Mutating an antibody Fv against a DUF1877 family protein

The target is a DUF1877 family protein from Deinococcus: MSALVFAICEARIGESWYEVASFEHGSGRHLLALLDEGMLSGRGWPPESGAGARAGQQDTQAFGATFITAPELAALAHADDDPVTLRAWQAFARVYEDAGAAVRVVIWFL

The starting Fv, numbered sequentially along each chain, is: VH: QVQLQQSGPELVRPGASVKMSCKASGYTFTKFDMHWVKQRPGQALEWIGMIATGDGEATLNQKFRGKATLNVDKSSNTAYMQLSSLTSEDSAVYYCARLLVSRSYWGQGTTLTVSS VL: DIQMTQSPASLSASVGETVTITCRASENVNKDLTWYQQKQGKSPQLLVYNAKNLAEGVPSRFSGSGSGTQFSLKINSLQPEDFGGYFCQHRFNHPWTFGGGTKLEVK

Predicted starting complex, target first:
Amino acid sequence: MSALVFAICEARIGESWYEVASFEHGSGRHLLALLDEGMLSGRGWPPESGAGARAGQQDTQAFGATFITAPELAALAHADDDPVTLRAWQAFARVYEDAGAAVRVVIWFL
Amino acid sequence: QVQLQQSGPELVRPGASVKMSCKASGYTFTKFDMHWVKQRPGQALEWIGMIATGDGEATLNQKFRGKATLNVDKSSNTAYMQLSSLTSEDSAVYYCARLLVSRSYWGQGTTLTVSS
Amino acid sequence: DIQMTQSPASLSASVGETVTITCRASENVNKDLTWYQQKQGKSPQLLVYNAKNLAEGVPSRFSGSGSGTQFSLKINSLQPEDFGGYFCQHRFNHPWTFGGGTKLEVK
Repeated sequence: MSALVFAICEARIGESWYEVASFEHGSGRHLLALLDEGMLSGRGWPPESGAGARAGQQDTQAFGATFITAPELAALAHADDDPVTLRAWQAFARVYEDAGAAVRVVIWFL
Repeated sequence: QVQLQQSGPELVRPGASVKMSCKASGYTFTKFDMHWVKQRPGQALEWIGMIATGDGEATLNQKFRGKATLNVDKSSNTAYMQLSSLTSEDSAVYYCARLLVSRSYWGQGTTLTVSS
Repeated sequence: DIQMTQSPASLSASVGETVTITCRASENVNKDLTWYQQKQGKSPQLLVYNAKNLAEGVPSRFSGSGSGTQFSLKINSLQPEDFGGYFCQHRFNHPWTFGGGTKLEVK
């Protein structure tokens, strides 16, 4: 069984969060398990978000909403026994971090 | 076994600050969010905020910005909350808690009394 | 902020009775609703997560229901250990907020 994964990478510019990418993951079950094991699941929707995450927040069938920081993403990728996808997300996030922006990934499932 | 041991009761005067602690034990838990909750008698519980213990990043309820400051000492597995500019409205029991989706672990509470 | 309105604030019942406690959210919270029990002088304990799922060790006489803005906790065949405080909490977005609580007392 696989759940559909939605993952929006956001960067903070000033006081606001903006969507900078939509990430893909091939296995919702695998990602859910990693989030649970890393104790990163279940944070709910973040206080502010860009348009993509706001649209997800309006979906009444969405479940498992959480958000993780770039350091937390790095820790998940390190713990992942099939890490290529999360390492790609991490590499993308590093570009924005190197430019001085805070980065997070908002994740939810259908 | 996870345990959260909170610091003892505090009696303080208005205008002072207080710092209370929450020590996690059982094994190393730098990957868990720590939540803080205020409970006044006869009132709803209030979520103060949370801190990601691995990187020290806090998310506060806007109501407590300027009032509460959350910190972590990773080497001692201890979370801290400081409350500033105390008034009688700050008199409450304060809990630290790990609030997972299907489980919760709560400290025993720290009673704060603010009196003149 | 999403407001949680819990009712009744206080409820008297006898052992063996069935009671229902309700929570209403001012905005949709999907199924992200948690129920806690709190005995006097003790820390809260999680009973129900995601509106319907019993936490480990919680007796089957407890049941949760609802989604969106309307939620209920039902306790069938009350036992002496069930008297105490009950709270709902949403975890949909921040800040997380709690209902005002229900004090369940023996009649």

Every structure and every change in binding described here is a prediction, not a measurement.

What does heavy K31->Y, in CDR-H1, do to the starting sequence? Predicted binding is greatly reduced. The lysine only grazes target G38 and M39, and with tyrosine the antibody can no longer be placed on the target with confidence. Such faint contacts do not explain so large a loss. The starting design remains the parent sequence.

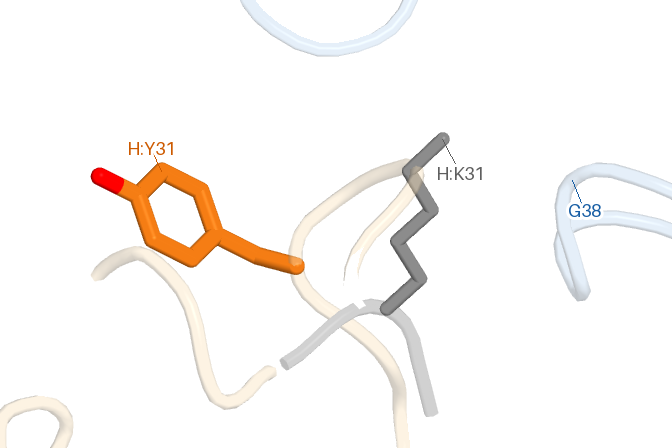
Heavy K31->Y near target G38, with the old side chain in gray, the new one in orange and the target in blue. The close-ups each come from a single predicted structure, whose polar contacts are dashed; some don't hold up in repeat predictions, and the text doesn't count them.

How does light N30->R, in CDR-L1, fare? Predicted affinity falls sharply. The asparagine hydrogen-bonds to the backbone of target D59 and rests against target T60, whereas the arginine design yields no reliable binding arrangement. A long, charged side chain may not fit where a short amide reaches the target's backbone. The mutation is dropped.

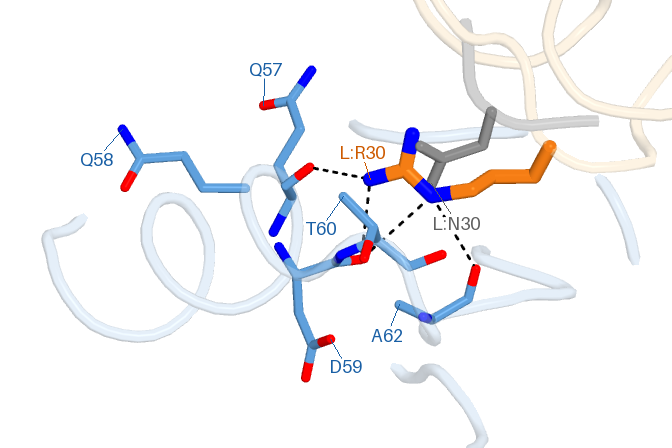
Light N30->R with target Q57, Q58, D59, T60 and A62.

What happens with light H94->P, in CDR-L3? Predicted binding is greatly improved. The histidine hydrogen-bonds to the backbone of target R43 and lies against target P47 and F67, while proline merely brushes target W45. The antibody shifts on the target: heavy V101 meets target S41, heavy S102 hydrogen-bonds to target D36, and light N28 bonds to the backbone of target Q57. Heavy M50 leaves target R43 and light N30 leaves target T60, but heavy D55 also escapes the like charge of target E72. The benefit probably comes from this repositioning, perhaps because proline restricts the loop's shape. This design becomes the parent sequence.

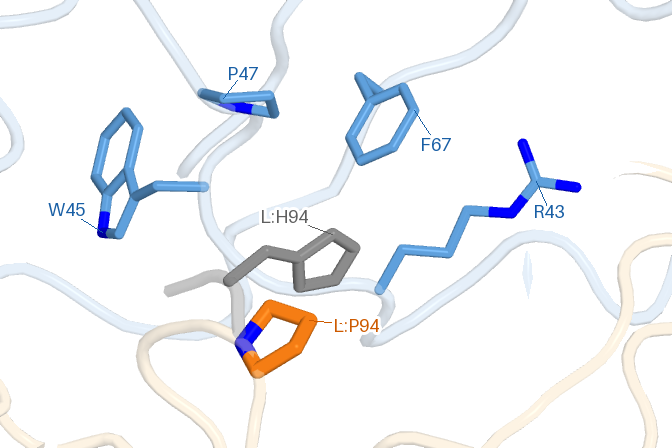
Light H94->P with target R43, W45, P47 and F67.

What is the effect of heavy F29->I, in CDR-H1? Predicted affinity rises, and the mutation is kept. Neither side chain has a lasting contact with the target, so contacts do not explain the gain. An indirect effect on how the loop sits is possible.

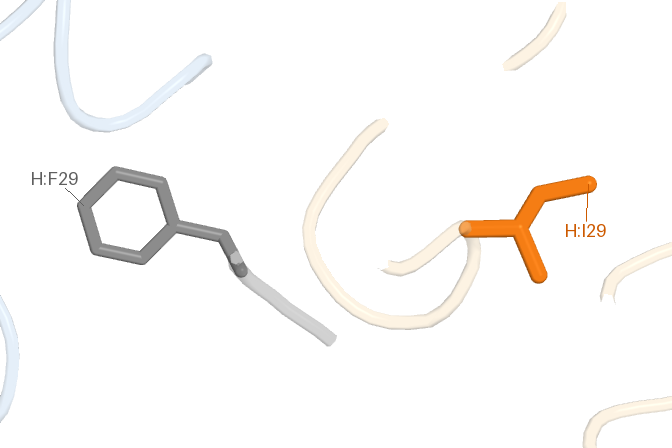
Heavy F29->I, with the old binder laid onto the new pose and no target residue close enough to draw.

How does heavy A52->M, in CDR-H2, compare with the parent sequence? Predicted binding is essentially unchanged. Alanine makes no consistent contact, and the longer methionine just reaches target R43, apparently too lightly to matter. Alanine stays.

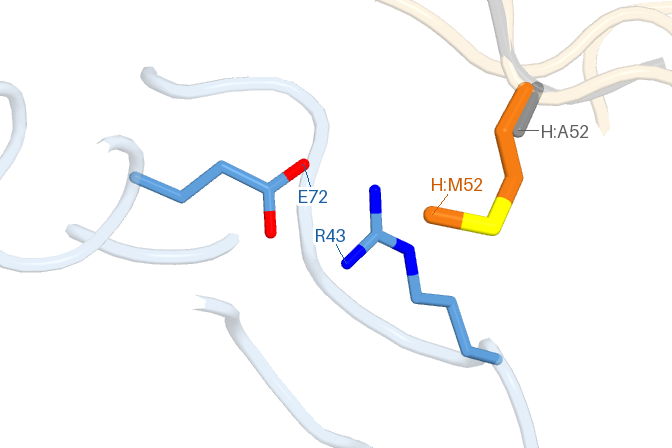
Heavy A52->M with target R43 and E72.

What follows from heavy R98->A, at the base of CDR-H3? The mutation is predicted to be advantageous. Arginine presses against target M39, which alanine hardly reaches. Removing a bulky, charged group may let that nonpolar methionine settle better among the other heavy-chain residues around it. Alanine joins the parent sequence.

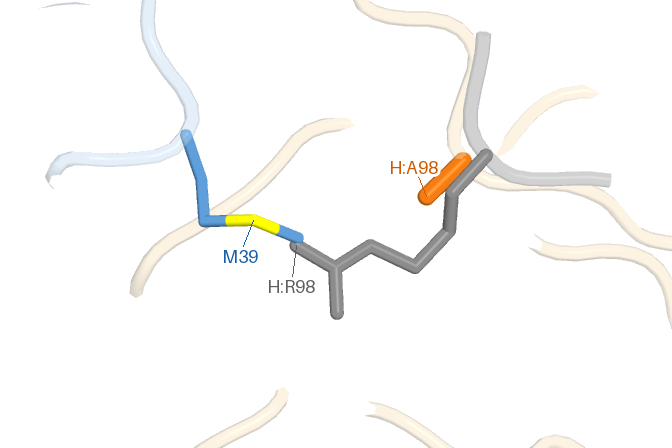
Heavy R98->A beside target M39.

What does heavy D33->Y do in CDR-H1? Predicted binding is reduced. Aspartate forms a salt bridge with target R43, while tyrosine lies against that arginine without balancing its charge, which probably accounts for the loss. Heavy V101 gains contact with target L32, but heavy Y105 leaves target M39 and light K31 loses its hydrogen bond to target Q61. Aspartate is retained.

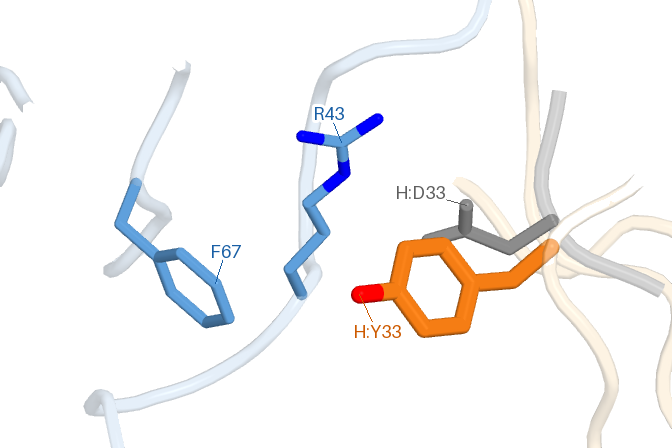
Heavy D33->Y with target R43 and F67.

How does the design respond to light F92->Y, in CDR-L3? Predicted affinity falls. Both residues sit against target W45 and Q57 and share a backbone-to-backbone hydrogen bond with that tryptophan. Tyrosine adds hydrogen bonds to the side chain and backbone of target Q57, so the contacts alone do not explain the result. The new bonds may fail to repay the cost of taking a hydroxyl out of water. The parent sequence stands.

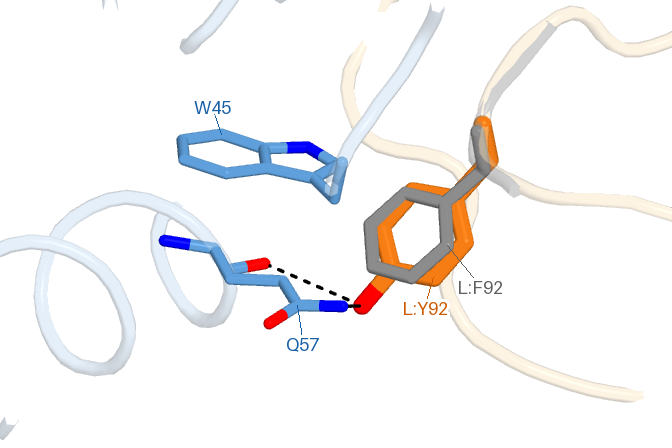
Light F92->Y with target W45 and Q57.

What comes of heavy F32->Q, in CDR-H1? It is predicted to be very damaging. Phenylalanine rests on target M39; glutamine keeps that contact and adds hydrogen bonds to the backbone of target M39 and S41. However, target R43 trades its salt bridge with heavy D33 for hydrogen bonds with heavy K31 and T53. Light N28 and N30 also lose bonds to target Q57 and W45, respectively. The ring may hold the surrounding interface in register, and it stays.

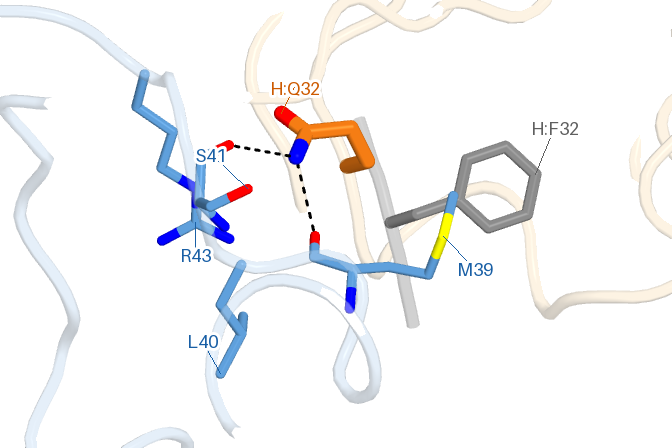
Heavy F32->Q with target M39, L40, S41 and R43.

What happens when heavy F32->Y is paired with light N28->D, in CDR-L1? Predicted binding is greatly reduced. Tyrosine still touches target M39, adds contact with target R43 and hydrogen-bonds to the backbone of target S41 and G42. Light residue 28 switches its hydrogen bond from the backbone of target Q57 to target T60. Heavy R103 gains a salt bridge with target E37, but the one between heavy D33 and target R43 is lost again. The effects of the two mutations cannot be separated, and neither is kept.

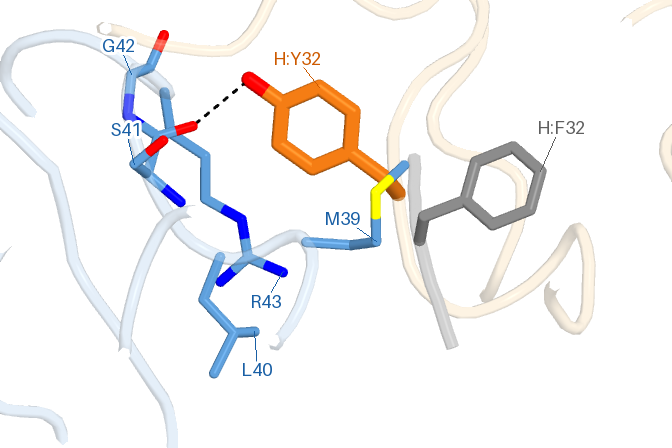
Heavy F32->Y with target M39, L40, S41, G42 and R43.

How do heavy Y27->N, in CDR-H1, and heavy Y105->W, in CDR-H3, fare together? The pair is predicted to be tolerated, with no clear gain. Heavy Y27 hydrogen-bonds to the backbone of target E37 and leans on target M39, while asparagine only skims the methionine. Tryptophan meets target M39 as heavy Y105 does. Light N30 loses hydrogen bonds to target W45, Q57 and D59, which suggests that these are dispensable here or somehow offset. The parent sequence is retained.

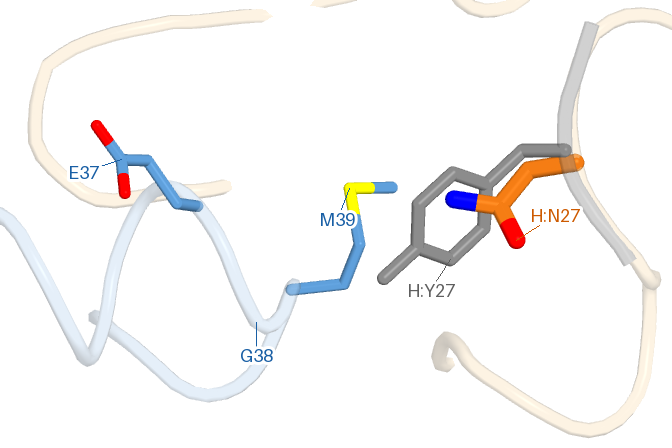
Heavy Y27->N with target E37, G38 and M39.

What does the charge reversal heavy D33->R do? Predicted affinity falls. The salt bridge with target R43 gives way to positive charges close together, although the new arginine makes contact with target R43 and F67. Heavy V101 gains target G42, and heavy Y105 loses target M39. Both replacements at heavy position 33 point to a preference for negative charge, and aspartate remains.

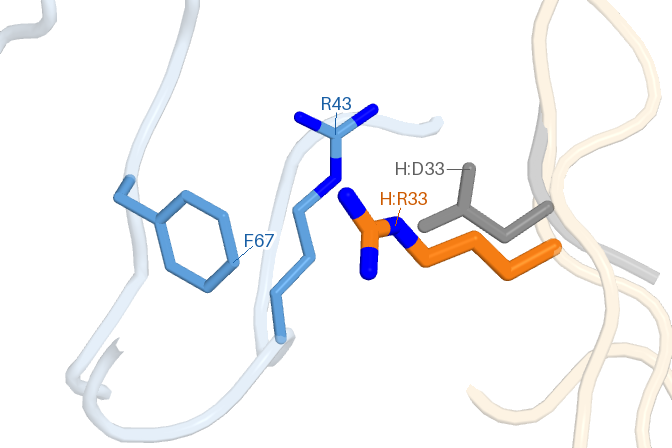
Heavy D33->R with target R43 and F67.

What results from combining heavy F32->K with light F92->Y? Predicted affinity falls steeply. Lysine still touches target M39. Tyrosine stays against target W45 and Q57 and bonds to the glutamine's backbone, but the backbone pairing with the tryptophan disappears. As in the other designs that replace heavy F32, heavy D33 loses its salt bridge with target R43. Light F92->Y costs less on its own, so the lysine probably adds to the damage. Both are discarded.

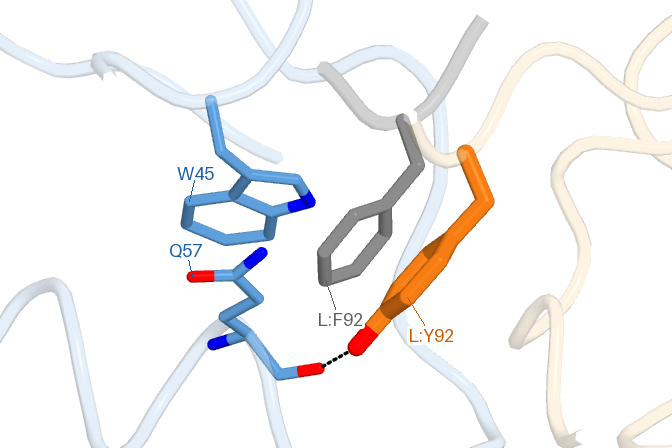
Light F92->Y, from the paired design, with target W45 and Q57.

What is the effect of light R91->K, in CDR-L3? Predicted binding is about unchanged. Both side chains are positive and make only glancing contact with target G44, so the exchange seems to alter little. The parent sequence keeps arginine.

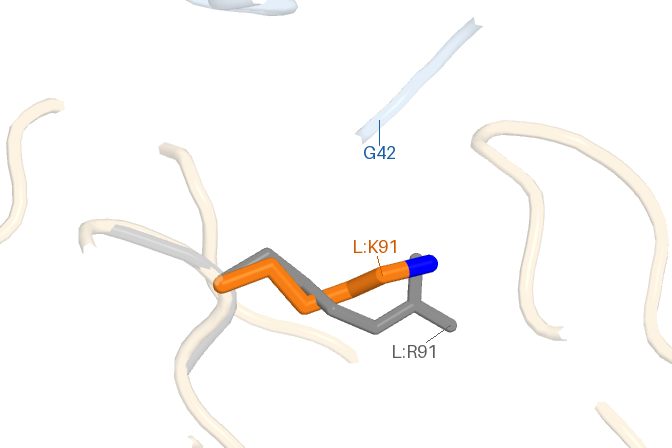
Light R91->K near target G42.

How does heavy V101->I, in CDR-H3, turn out? It is predicted to be damaging. Both residues touch target S41 and hydrogen-bond to it through their own backbone. Isoleucine also reaches target G42 and G64, while heavy Y105 loses contact with target M39. The extra carbon may crowd these target loops, so that more contact means a poorer fit. Valine stays.

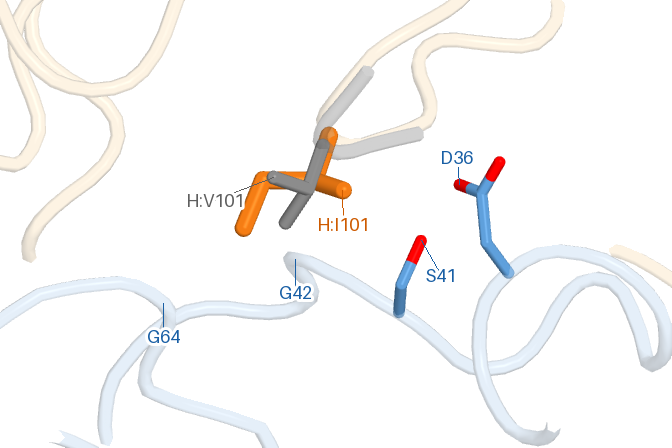
Heavy V101->I with target D36, S41, G42 and G64.

What does heavy Y105->T do? The mutation is predicted to be tolerated, leaving the design about level with the parent sequence. Tyrosine lies against target M39, whereas threonine has no stable contact, which suggests that this ring contributes little. The mutation is not carried forward.

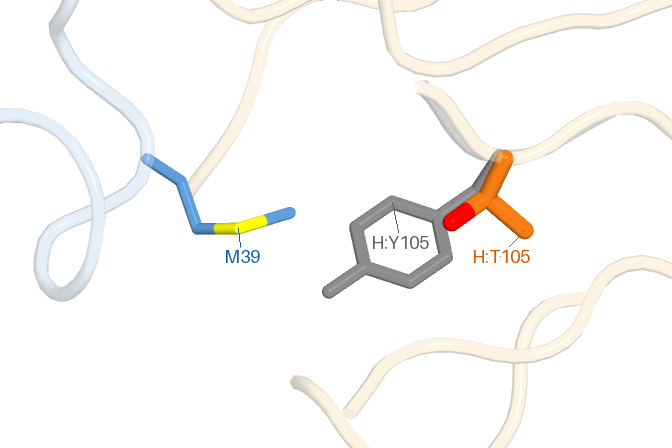
Heavy Y105->T near target M39.

What happens with heavy A98->R and heavy L100->N together in CDR-H3? Predicted binding is strongly reduced. Arginine restores the contact with target M39 that alanine scarcely makes, but asparagine gives up leucine's contact with that methionine and only brushes target D36. Heavy V101 loses its hydrogen bond to target S41, heavy Y105 leaves target M39, and light D32 leaves target F63. Undoing an earlier gain and removing a nonpolar neighbor of the methionine may both contribute. Neither mutation is kept.

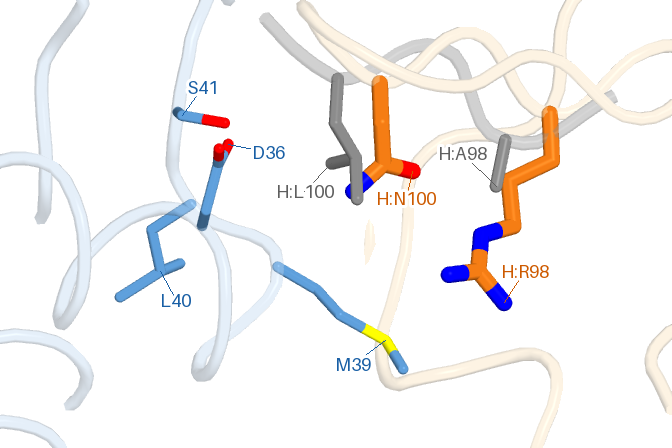
Heavy L100->N and A98->R with target D36, M39, L40 and S41.

What happens with heavy L100->I and heavy S102->R in the same loop? Predicted binding is improved. Isoleucine preserves leucine's contact with target M39 and also reaches target D36. Serine hydrogen-bonds to that aspartate; arginine lies against it and bonds to it through its own backbone. A salt bridge to target D36 also appears, but it comes from the neighboring heavy R103. The loop seems to fit this acidic helix residue more closely, though neither mutation can be credited alone. Both are kept.

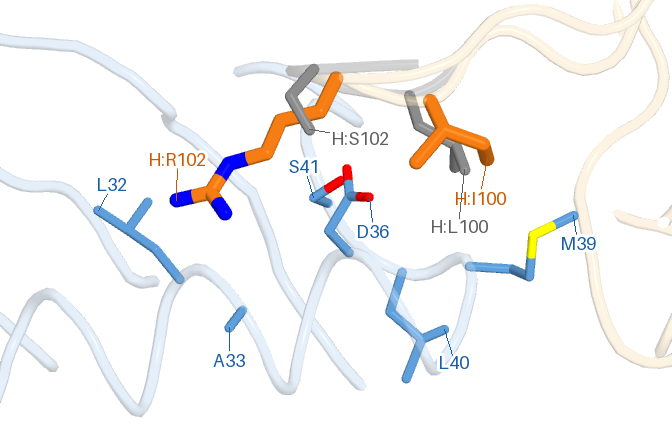
Heavy L100->I and S102->R with target L32, A33, D36, M39, L40 and S41.

The best design carries light H94->P with heavy F29->I, R98->A, L100->I and S102->R. Its predicted binding is greatly improved over the start, and its interface is modelled with confidence. Its sequence is: VH: QVQLQQSGPELVRPGASVKMSCKASGYTITKFDMHWVKQRPGQALEWIGMIATGDGEATLNQKFRGKATLNVDKSSNTAYMQLSSLTSEDSAVYYCAALIVRRSYWGQGTTLTVSS VL: DIQMTQSPASLSASVGETVTITCRASENVNKDLTWYQQKQGKSPQLLVYNAKNLAEGVPSRFSGSGSGTQFSLKINSLQPEDFGGYFCQHRFNPPWTFGGGTKLEVK

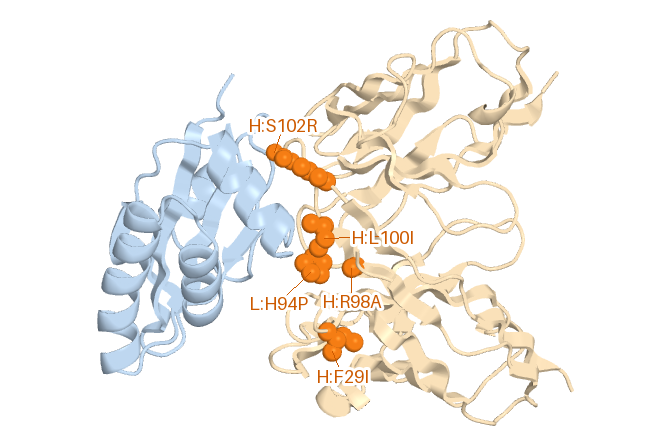
The whole final complex, with the target in pale blue, the binder in pale orange and the side chains that differ from the start as orange spheres.

Against this target, the predictions favor nonpolar side chains around target M39, with phenylalanine at heavy 32, leucine or isoleucine at heavy 100, and a small alanine nearby at heavy 98. They favor complementary charges on either side: heavy D33 for target R43, and heavy R103, next to heavy R102, for target D36. A compact valine at heavy 101 suits target S41.

On the light chain, the favored design sets F92 against target W45 and Q57, while the polar N28, N30, K31 and D32 follow the target from G56 to G64, hydrogen-bonding largely to its backbone. Proline at light 94 and isoleucine at heavy 29 are favored despite little or no direct contact. Heavy 52, heavy 105 and light 91 appear permissive for the replacements tried.

The predictions argue against replacing heavy F32, removing the negative charge at heavy 33, enlarging heavy V101, or placing tyrosine at heavy 31, arginine at light 30 or tyrosine at light 92. They favor preserving the fit around target M39 and R43 over adding hydrogen bonds that disturb it.